# Mutations in a minibinder against a Bacillaceae DUF2533 protein

Target, a DUF2533 domain-containing protein from Bacillaceae: MSVHKGISDQLRQKNREISLFIQLDKEREAAITAAVDRCEANEPFTTDRINELASQINELAKQGSIPTRTYVTNAMIEEYVQKRR

Starting minibinder, 92 residues: SNDDDSVDEFEAELVALDLKKKLKKEGLKDEEVIEEIADLQKEIYLKVKKNPKKNAGIAIGLLSKIYKKLSENFEPEVTEKLFDMVLLIVPQ

Co-folded model of the target and the binder:
Amino acid sequence: MSVHKGISDQLRQKNREISLFIQLDKEREAAITAAVDRCEANEPFTTDRINELASQINELAKQGSIPTRTYVTNAMIEEYVQKRR
Amino acid sequence: SNDDDSVDEFEAELVALDLKKKLKKEGLKDEEVIEEIADLQKEIYLKVKKNPKKNAGIAIGLLSKIYKKLSENFEPEVTEKLFDMVLLIVPQ
């Protein structure tokens, strides 16, 4: 087993983790936007998708220097929308 | 509003909340310094989201301020770890 192969595998794993975080976080931001838009329109909404993505990010963050994400409640969305009015 | 900025302030606050938790977990107890770092991060986030090309120079300056404050309060290894987390937020 080659030392060069082991180091190369570690670098590829780190790059995959960063790429996955960026994808998950972008999807989480989109889910937040969707929840805020529905709340502004006085439509039913949940934060389930936001928090599923946050949970996946937080699981990934256990492996390295990836930031975690705070879970979002309906009340947080409602308070934000109310402040903007 | 359904424009591009509709959730940016909300997300900036969430991202800042996460950074404050990390700073406290790493042992920073000075609340004024914690809030200063978080405010700088929020400003970077919002400026880069609004106009990344126009605000790139400002963002680099604000990042330099964050790095300085981290280096003043943490060992080099922790400083680099926390700064890498800040950088991952900026490219969004």

The site on the target combines helices and a loop. The helices present nonpolar and aromatic side chains, including F21, I32, V36, M76 and Y80, among charged ones such as E29, D37 and E40. The loop portion runs from G64 to V72.

All structures here are predicted, and every effect on binding is a judgment drawn from a model's scoring of the interface, with nothing measured. Each mutant is made from the best design so far and compared with it.

## V7S

Binder V7 lies in helix 1 and has no assignable partners, because the model cannot place the starting design reliably. Serine leaves predicted binding about the same, and we keep valine. S7 only grazes target M76 and E79, apparently too little to matter.

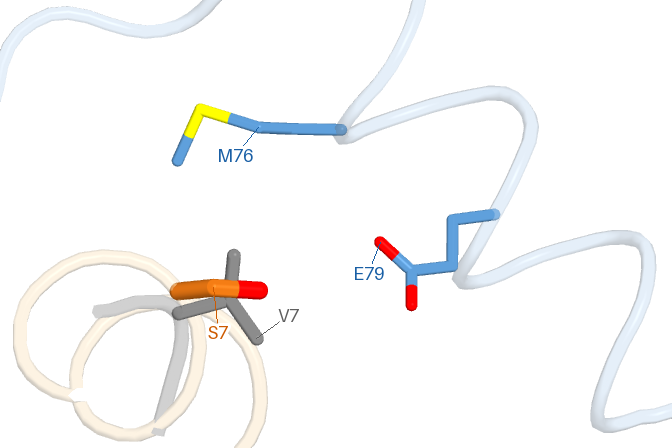
V7S near target M76 and E79, with the old binder laid onto the new pose, the old side chain gray, the new one orange and target residues blue. In every panel, a dashed line is a polar contact in that particular model; some don't hold up in repeat predictions, and the text doesn't count them.

## N2K

Binder N2 sits in the N-terminal loop, also without defined contacts. Lysine is expected neither to help nor to hurt, and is not kept. The docking remains uncertain, so an added positive charge here seems to offer no anchor.

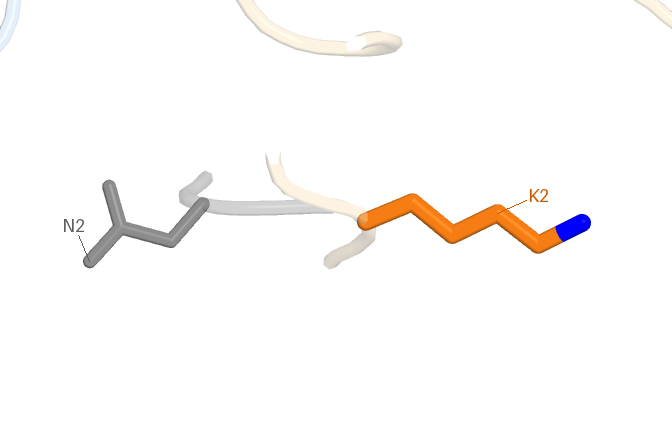
N2K, with the old binder laid onto the new pose and no target residue near enough to draw.

## F10S

This mutation swaps an aromatic ring in binder helix 1, with no established partners, for a small hydroxyl group. The mutant is inferior by the score, so F10 stays. Neither version docks convincingly, and contacts cannot explain the difference, though lost nonpolar surface is a reasonable guess.

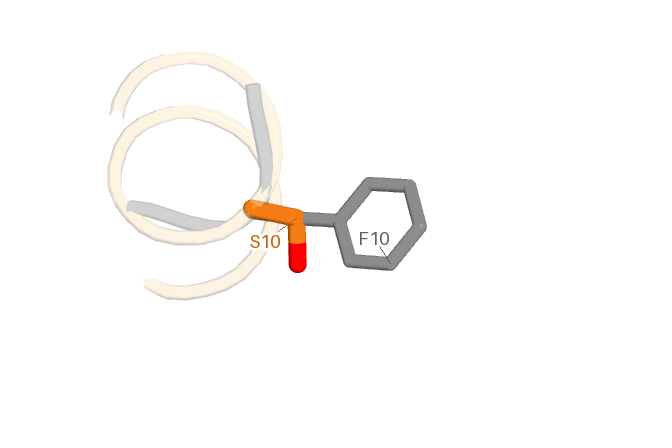
F10S, with the old binder superposed on the new pose and no target residue within drawing distance.

## K22E

Here the charge is reversed farther along binder helix 1, where K22 has no dependable contacts. Predicted binding is stronger, and this becomes the best design so far. The model now settles on a pose, with E22 hydrogen-bonded to target T68. A carboxylate can accept hydrogen bonds where lysine cannot, which may help, although removing the lysine could matter as much.

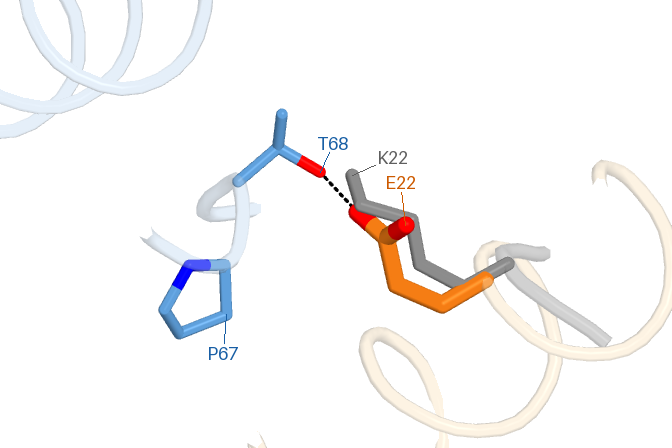
K22E beside target P67 and T68.

## E9L

Binder E9, in helix 1, just brushes target Y80. Replacing it with leucine is expected to hurt, and we keep glutamate. L9 finds no consistent partner, and the binder docks differently. With the whole pose changed, the loss is hard to assign to any one contact.

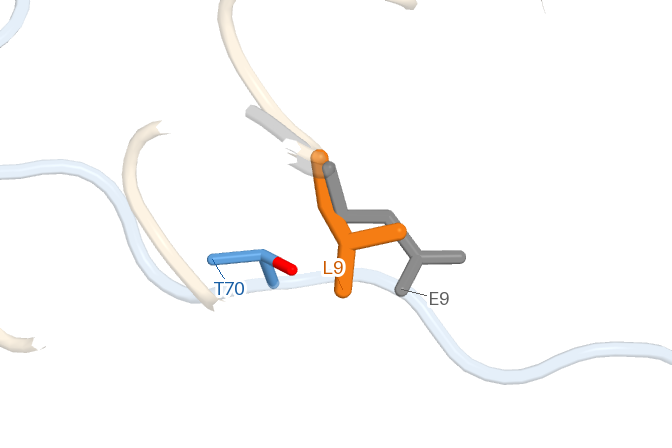
E9L and target T70, with the old binder laid onto the new pose.

## E11I

In helix 1, binder E11 forms a salt bridge with target R28 but also lies near the like charge of target D25. The isoleucine mutant is expected to be a stronger binder, and E11I is carried forward with K22E.

I11 rests against target E29 and I32. Elsewhere, binder S6, F10 and L14 gain contacts with target R84, V36 and V72 respectively, and binder D8 is no longer close to target E29. Nonpolar packing and less repulsion between acids probably outweigh the lost salt bridge.

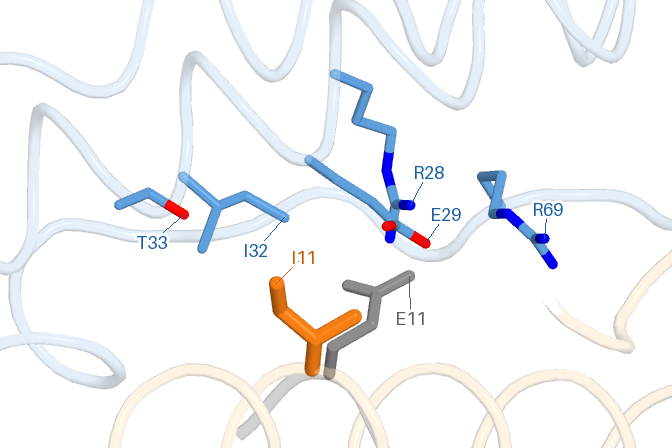
E11I among target R28, E29, I32, T33 and R69.

## L14Y

Binder L14, a turn farther along helix 1, sits against target V72. With tyrosine here, the design is far less likely to bind, by the model, and leucine stays. No reliable pose remains. My reading is that a larger ring with a polar tip cannot fit the space that leucine fills.

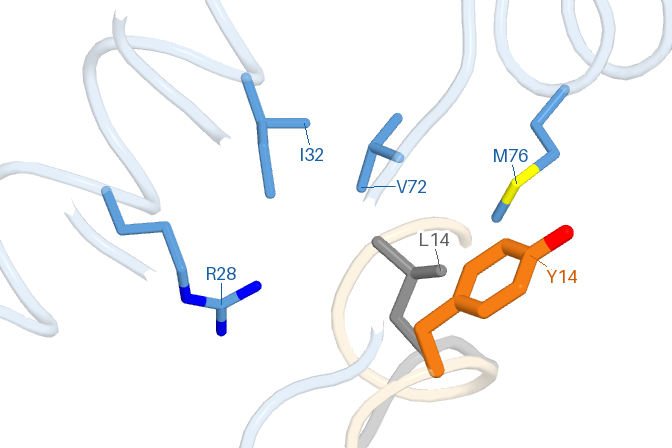
L14Y with target R28, I32, V72 and M76.

## V7L

In the best design so far, binder V7 touches target T33 and V36. Leucine adds one carbon and moves the branch point outward. Predicted binding is much weaker, so the mutation is dropped.

L7 keeps both partners and adds packing and a backbone hydrogen bond with target Y80. However, binder F10 loses target M76, and binder I11 loses target I32. Leucine's shape may shift the helix, gaining local contact at the expense of more useful packing nearby.

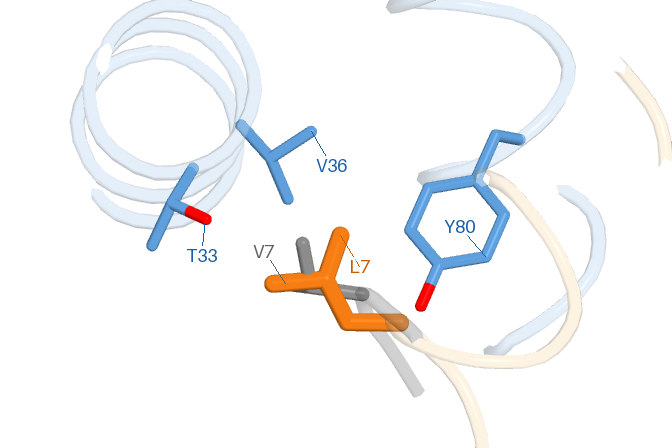
V7L beside target T33, V36 and Y80.

## E22M

Binder E22 hydrogen-bonds to both the side chain and backbone of target T68. Methionine comes out about level by the score, and glutamate stays. M22 lies against target P67 instead, while binder M85 moves from target S65 to I66. Packing may substitute for the hydrogen bonds, or the earlier gain may have come partly from removing lysine.

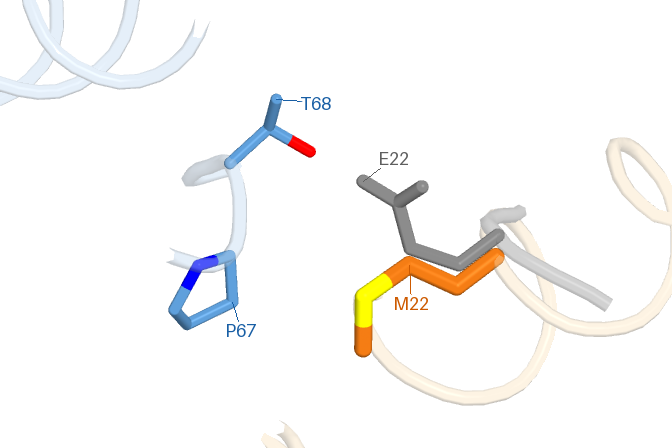
E22M beside target P67 and T68.

## S6F

Binder S6, early in helix 1, touches target R84 and makes a backbone hydrogen bond with target Y80. Phenylalanine makes no appreciable difference to predicted binding and is not adopted. The ring reaches target V36, Y80, V81 and R84, but the hydrogen bond is gone. The position evidently has room, yet filling it seems to bring no net benefit.

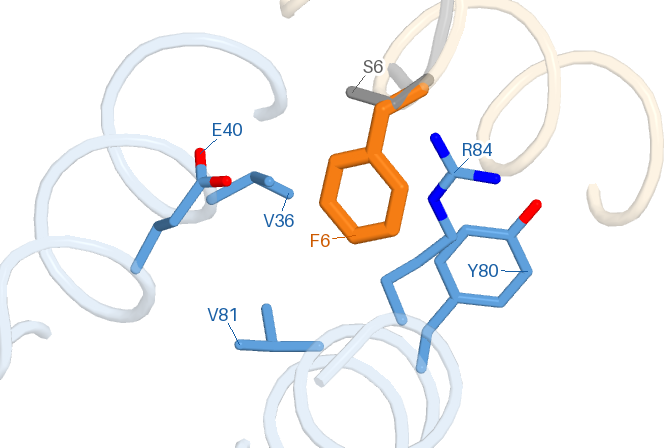
S6F among target V36, E40, Y80, V81 and R84.

## V7R

This mutant puts a long, positively charged side chain where binder V7 meets target T33 and V36. It is expected to bind about as well, so valine remains.

R7 preserves those contacts and forms salt bridges with target D37 and E40, while binder Y45 gains contact with target E29. Such bridges may earn little when water competes for the charges. Size alone cannot explain the leucine result, then; perhaps flexible arginine bends away where branched leucine cannot.

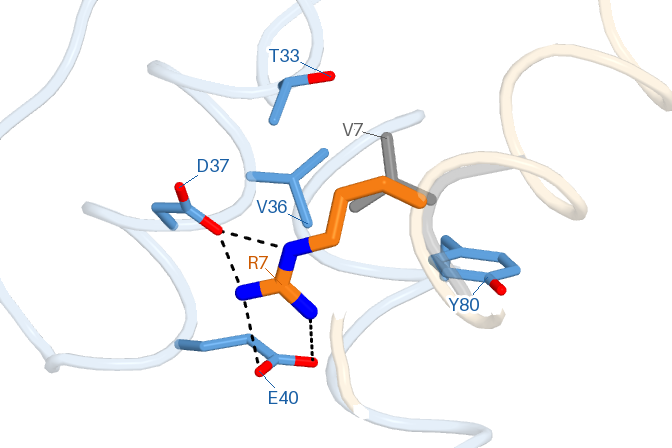
V7R with target T33, V36, D37, E40 and Y80.

## I89M

Over in helix 4, binder I89 leans on target P67. Changing it to unbranched methionine is expected to help greatly, and I89M joins K22E and E11I in the best design so far.

M89 still contacts target P67, and the new interactions appear around it: binder K81 with target S65, binder M85 with target I66, and binder Q92 with target I22. The more flexible side chain probably lets helix 4 settle better against the target.

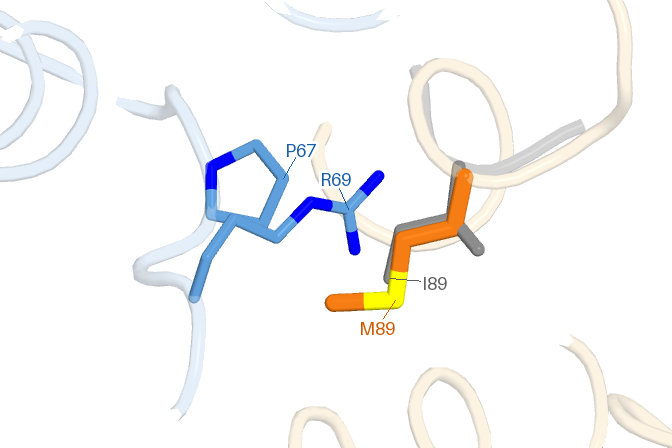
I89M beside target P67 and R69.

## M85K

Binder M85, in helix 4, lies along target S65, I66 and P67. By the model, a lysine mutant is about equally likely to bind, and we keep methionine. K85 covers the same residues, although binder K81 loses touch with target S65. Lysine's aliphatic stem can presumably stand in for methionine here.

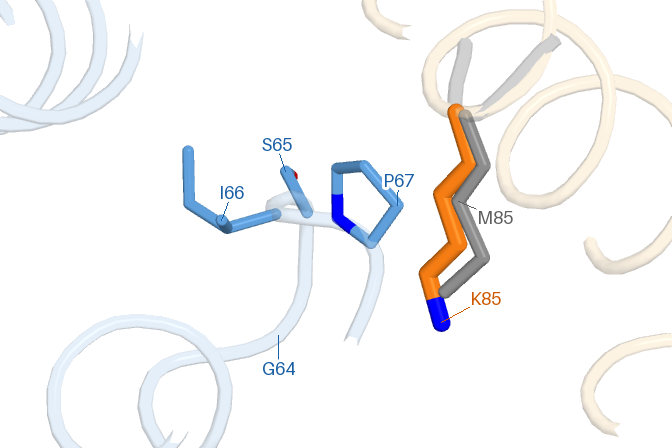
M85K along target G64, S65, I66 and P67.

## L17E

Back in helix 1, binder L17 contacts target T70. Glutamate gives what is expected to be a weaker binder, so leucine is retained. E17 has no lasting contact, and binder S6 loses a hydrogen bond to target E40. The carboxylate likely prefers solvent, giving up the packing that leucine provides.

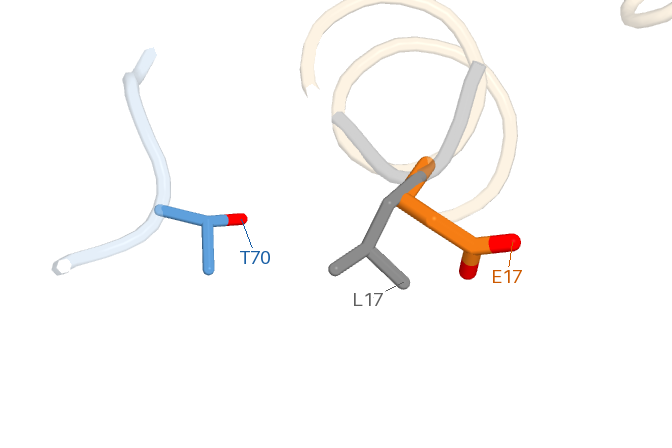
L17E near target T70.

## K49S

Binder K49 reaches from helix 2 to form a salt bridge with target E29. Shortening it to serine leaves predicted binding essentially unchanged, and lysine stays. S49 makes no persistent contact, while binder M89 picks up target R69. This salt bridge appears dispensable.

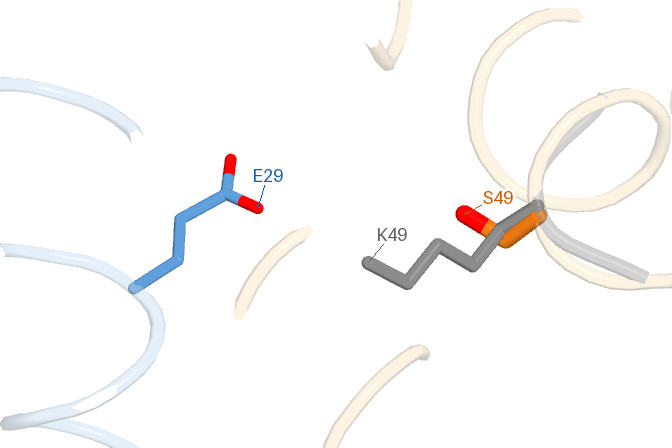
K49S near target E29.

## L88E

In helix 4, binder L88 nestles among target F21, I66 and P67. The glutamate mutant is far inferior by the score and is set aside. The model can no longer dock the binder with confidence. The likely cause is the cost of burying a charge among nonpolar side chains that cannot compensate for it.

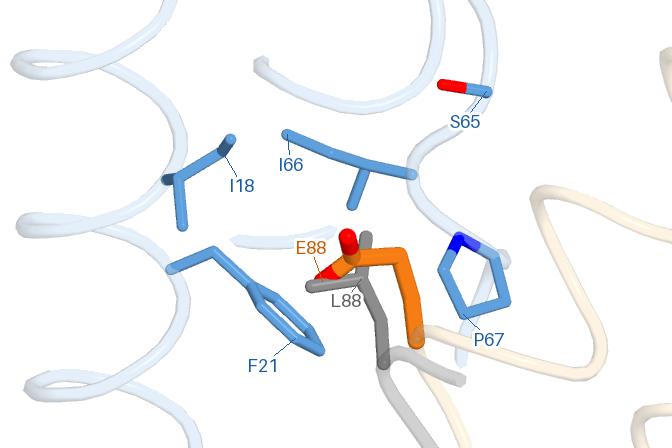
L88E with target I18, F21, S65, I66 and P67.

## D18W

Binder D18, in helix 1, lies against target R69, forms a salt bridge with it, and hydrogen-bonds to the backbone and side chain of target T70. Tryptophan is expected to hurt badly, so aspartate stays.

W18 touches target P67 and hydrogen-bonds to the backbone of target T68, and binder M89 gains target R69. But the aspartate's interactions vanish, binder L17 and K21 lose target T70, and binder E22 loses its bond to the target T68 backbone. The short acid seems to organize a polar network that a bulky indole disrupts.

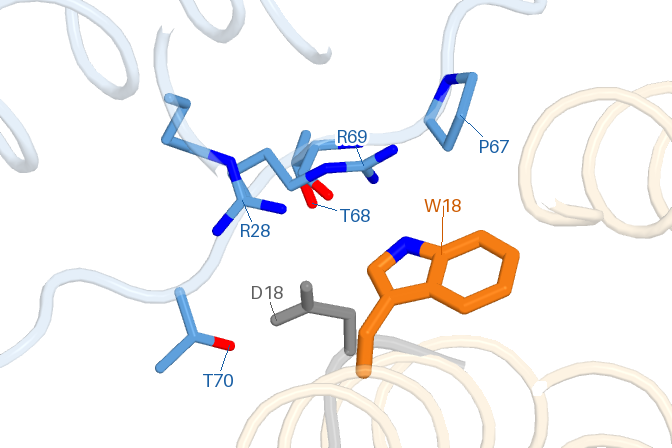
D18W with target R28, P67, T68, R69 and T70.

## V7T

Threonine has nearly the shape of binder V7, which contacts target T33 and V36, but trades a methyl for a hydroxyl. The two designs are comparable by the score, and valine is kept. T7 retains only target T33, and binder M85 loses target I66. The similar shape probably leaves helix 1 seated much as before.

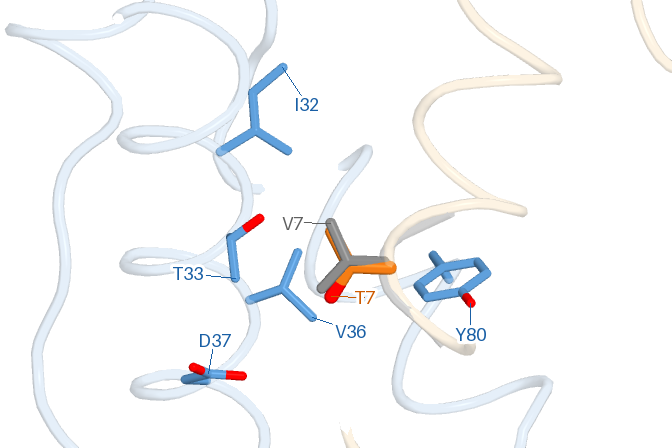
V7T among target I32, T33, V36, D37 and Y80.

## The final design: E11I, K22E and I89M

The best design overall: SNDDDSVDEFIAELVALDLKKELKKEGLKDEEVIEEIADLQKEIYLKVKKNPKKNAGIAIGLLSKIYKKLSENFEPEVTEKLFDMVLLMVPQ

Its predicted binding is far stronger than that of the start, and its interface is modelled with confidence. Binder helix 1 spans the target's helices and loop, while helix 4 covers target F21 and S65 to P67.

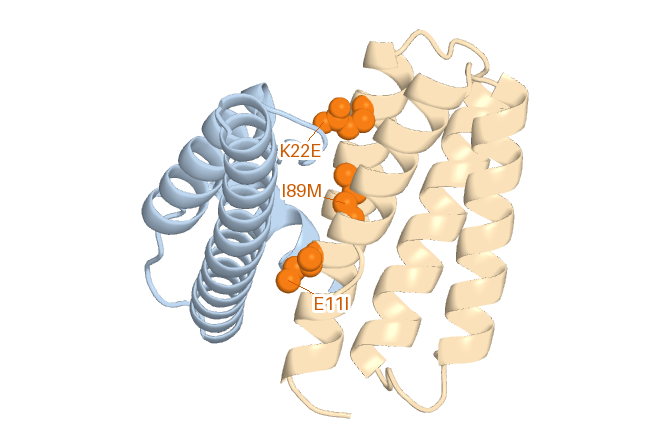
The final complex, with the target pale blue, the binder pale orange and side chains that differ from the start as orange spheres.

## What this target wants from a binder

The predictions favor a well-fitted nonpolar face on binder helix 1: F10 against target I32, V72, M76, I77 and Y80, isoleucine at 11 against target E29 and I32, and leucines at 14 and 17 against target V72 and T70. Beside that face they favor a short acid at binder position 18 to engage target R69 and T70. At binder position 22, glutamate and methionine both appear preferable to lysine.

On binder helix 4, they favor leucine at 88 for target F21, I66 and P67, and flexible methionine over isoleucine at 89. Binder positions 6, 49 and 85 tolerate the substitutions tried, and position 7 accepts valine, threonine or arginine.

The binder changes to avoid, by the model, are acids at 11, 17 or 88, large aromatics at 14 or 18, serine at 10, and leucine at 7 or 9. Adding or removing salt bridges at 7 and 49 changes little; the predictions favor side chains that let both helices sit well while preserving the polar network around binder D18.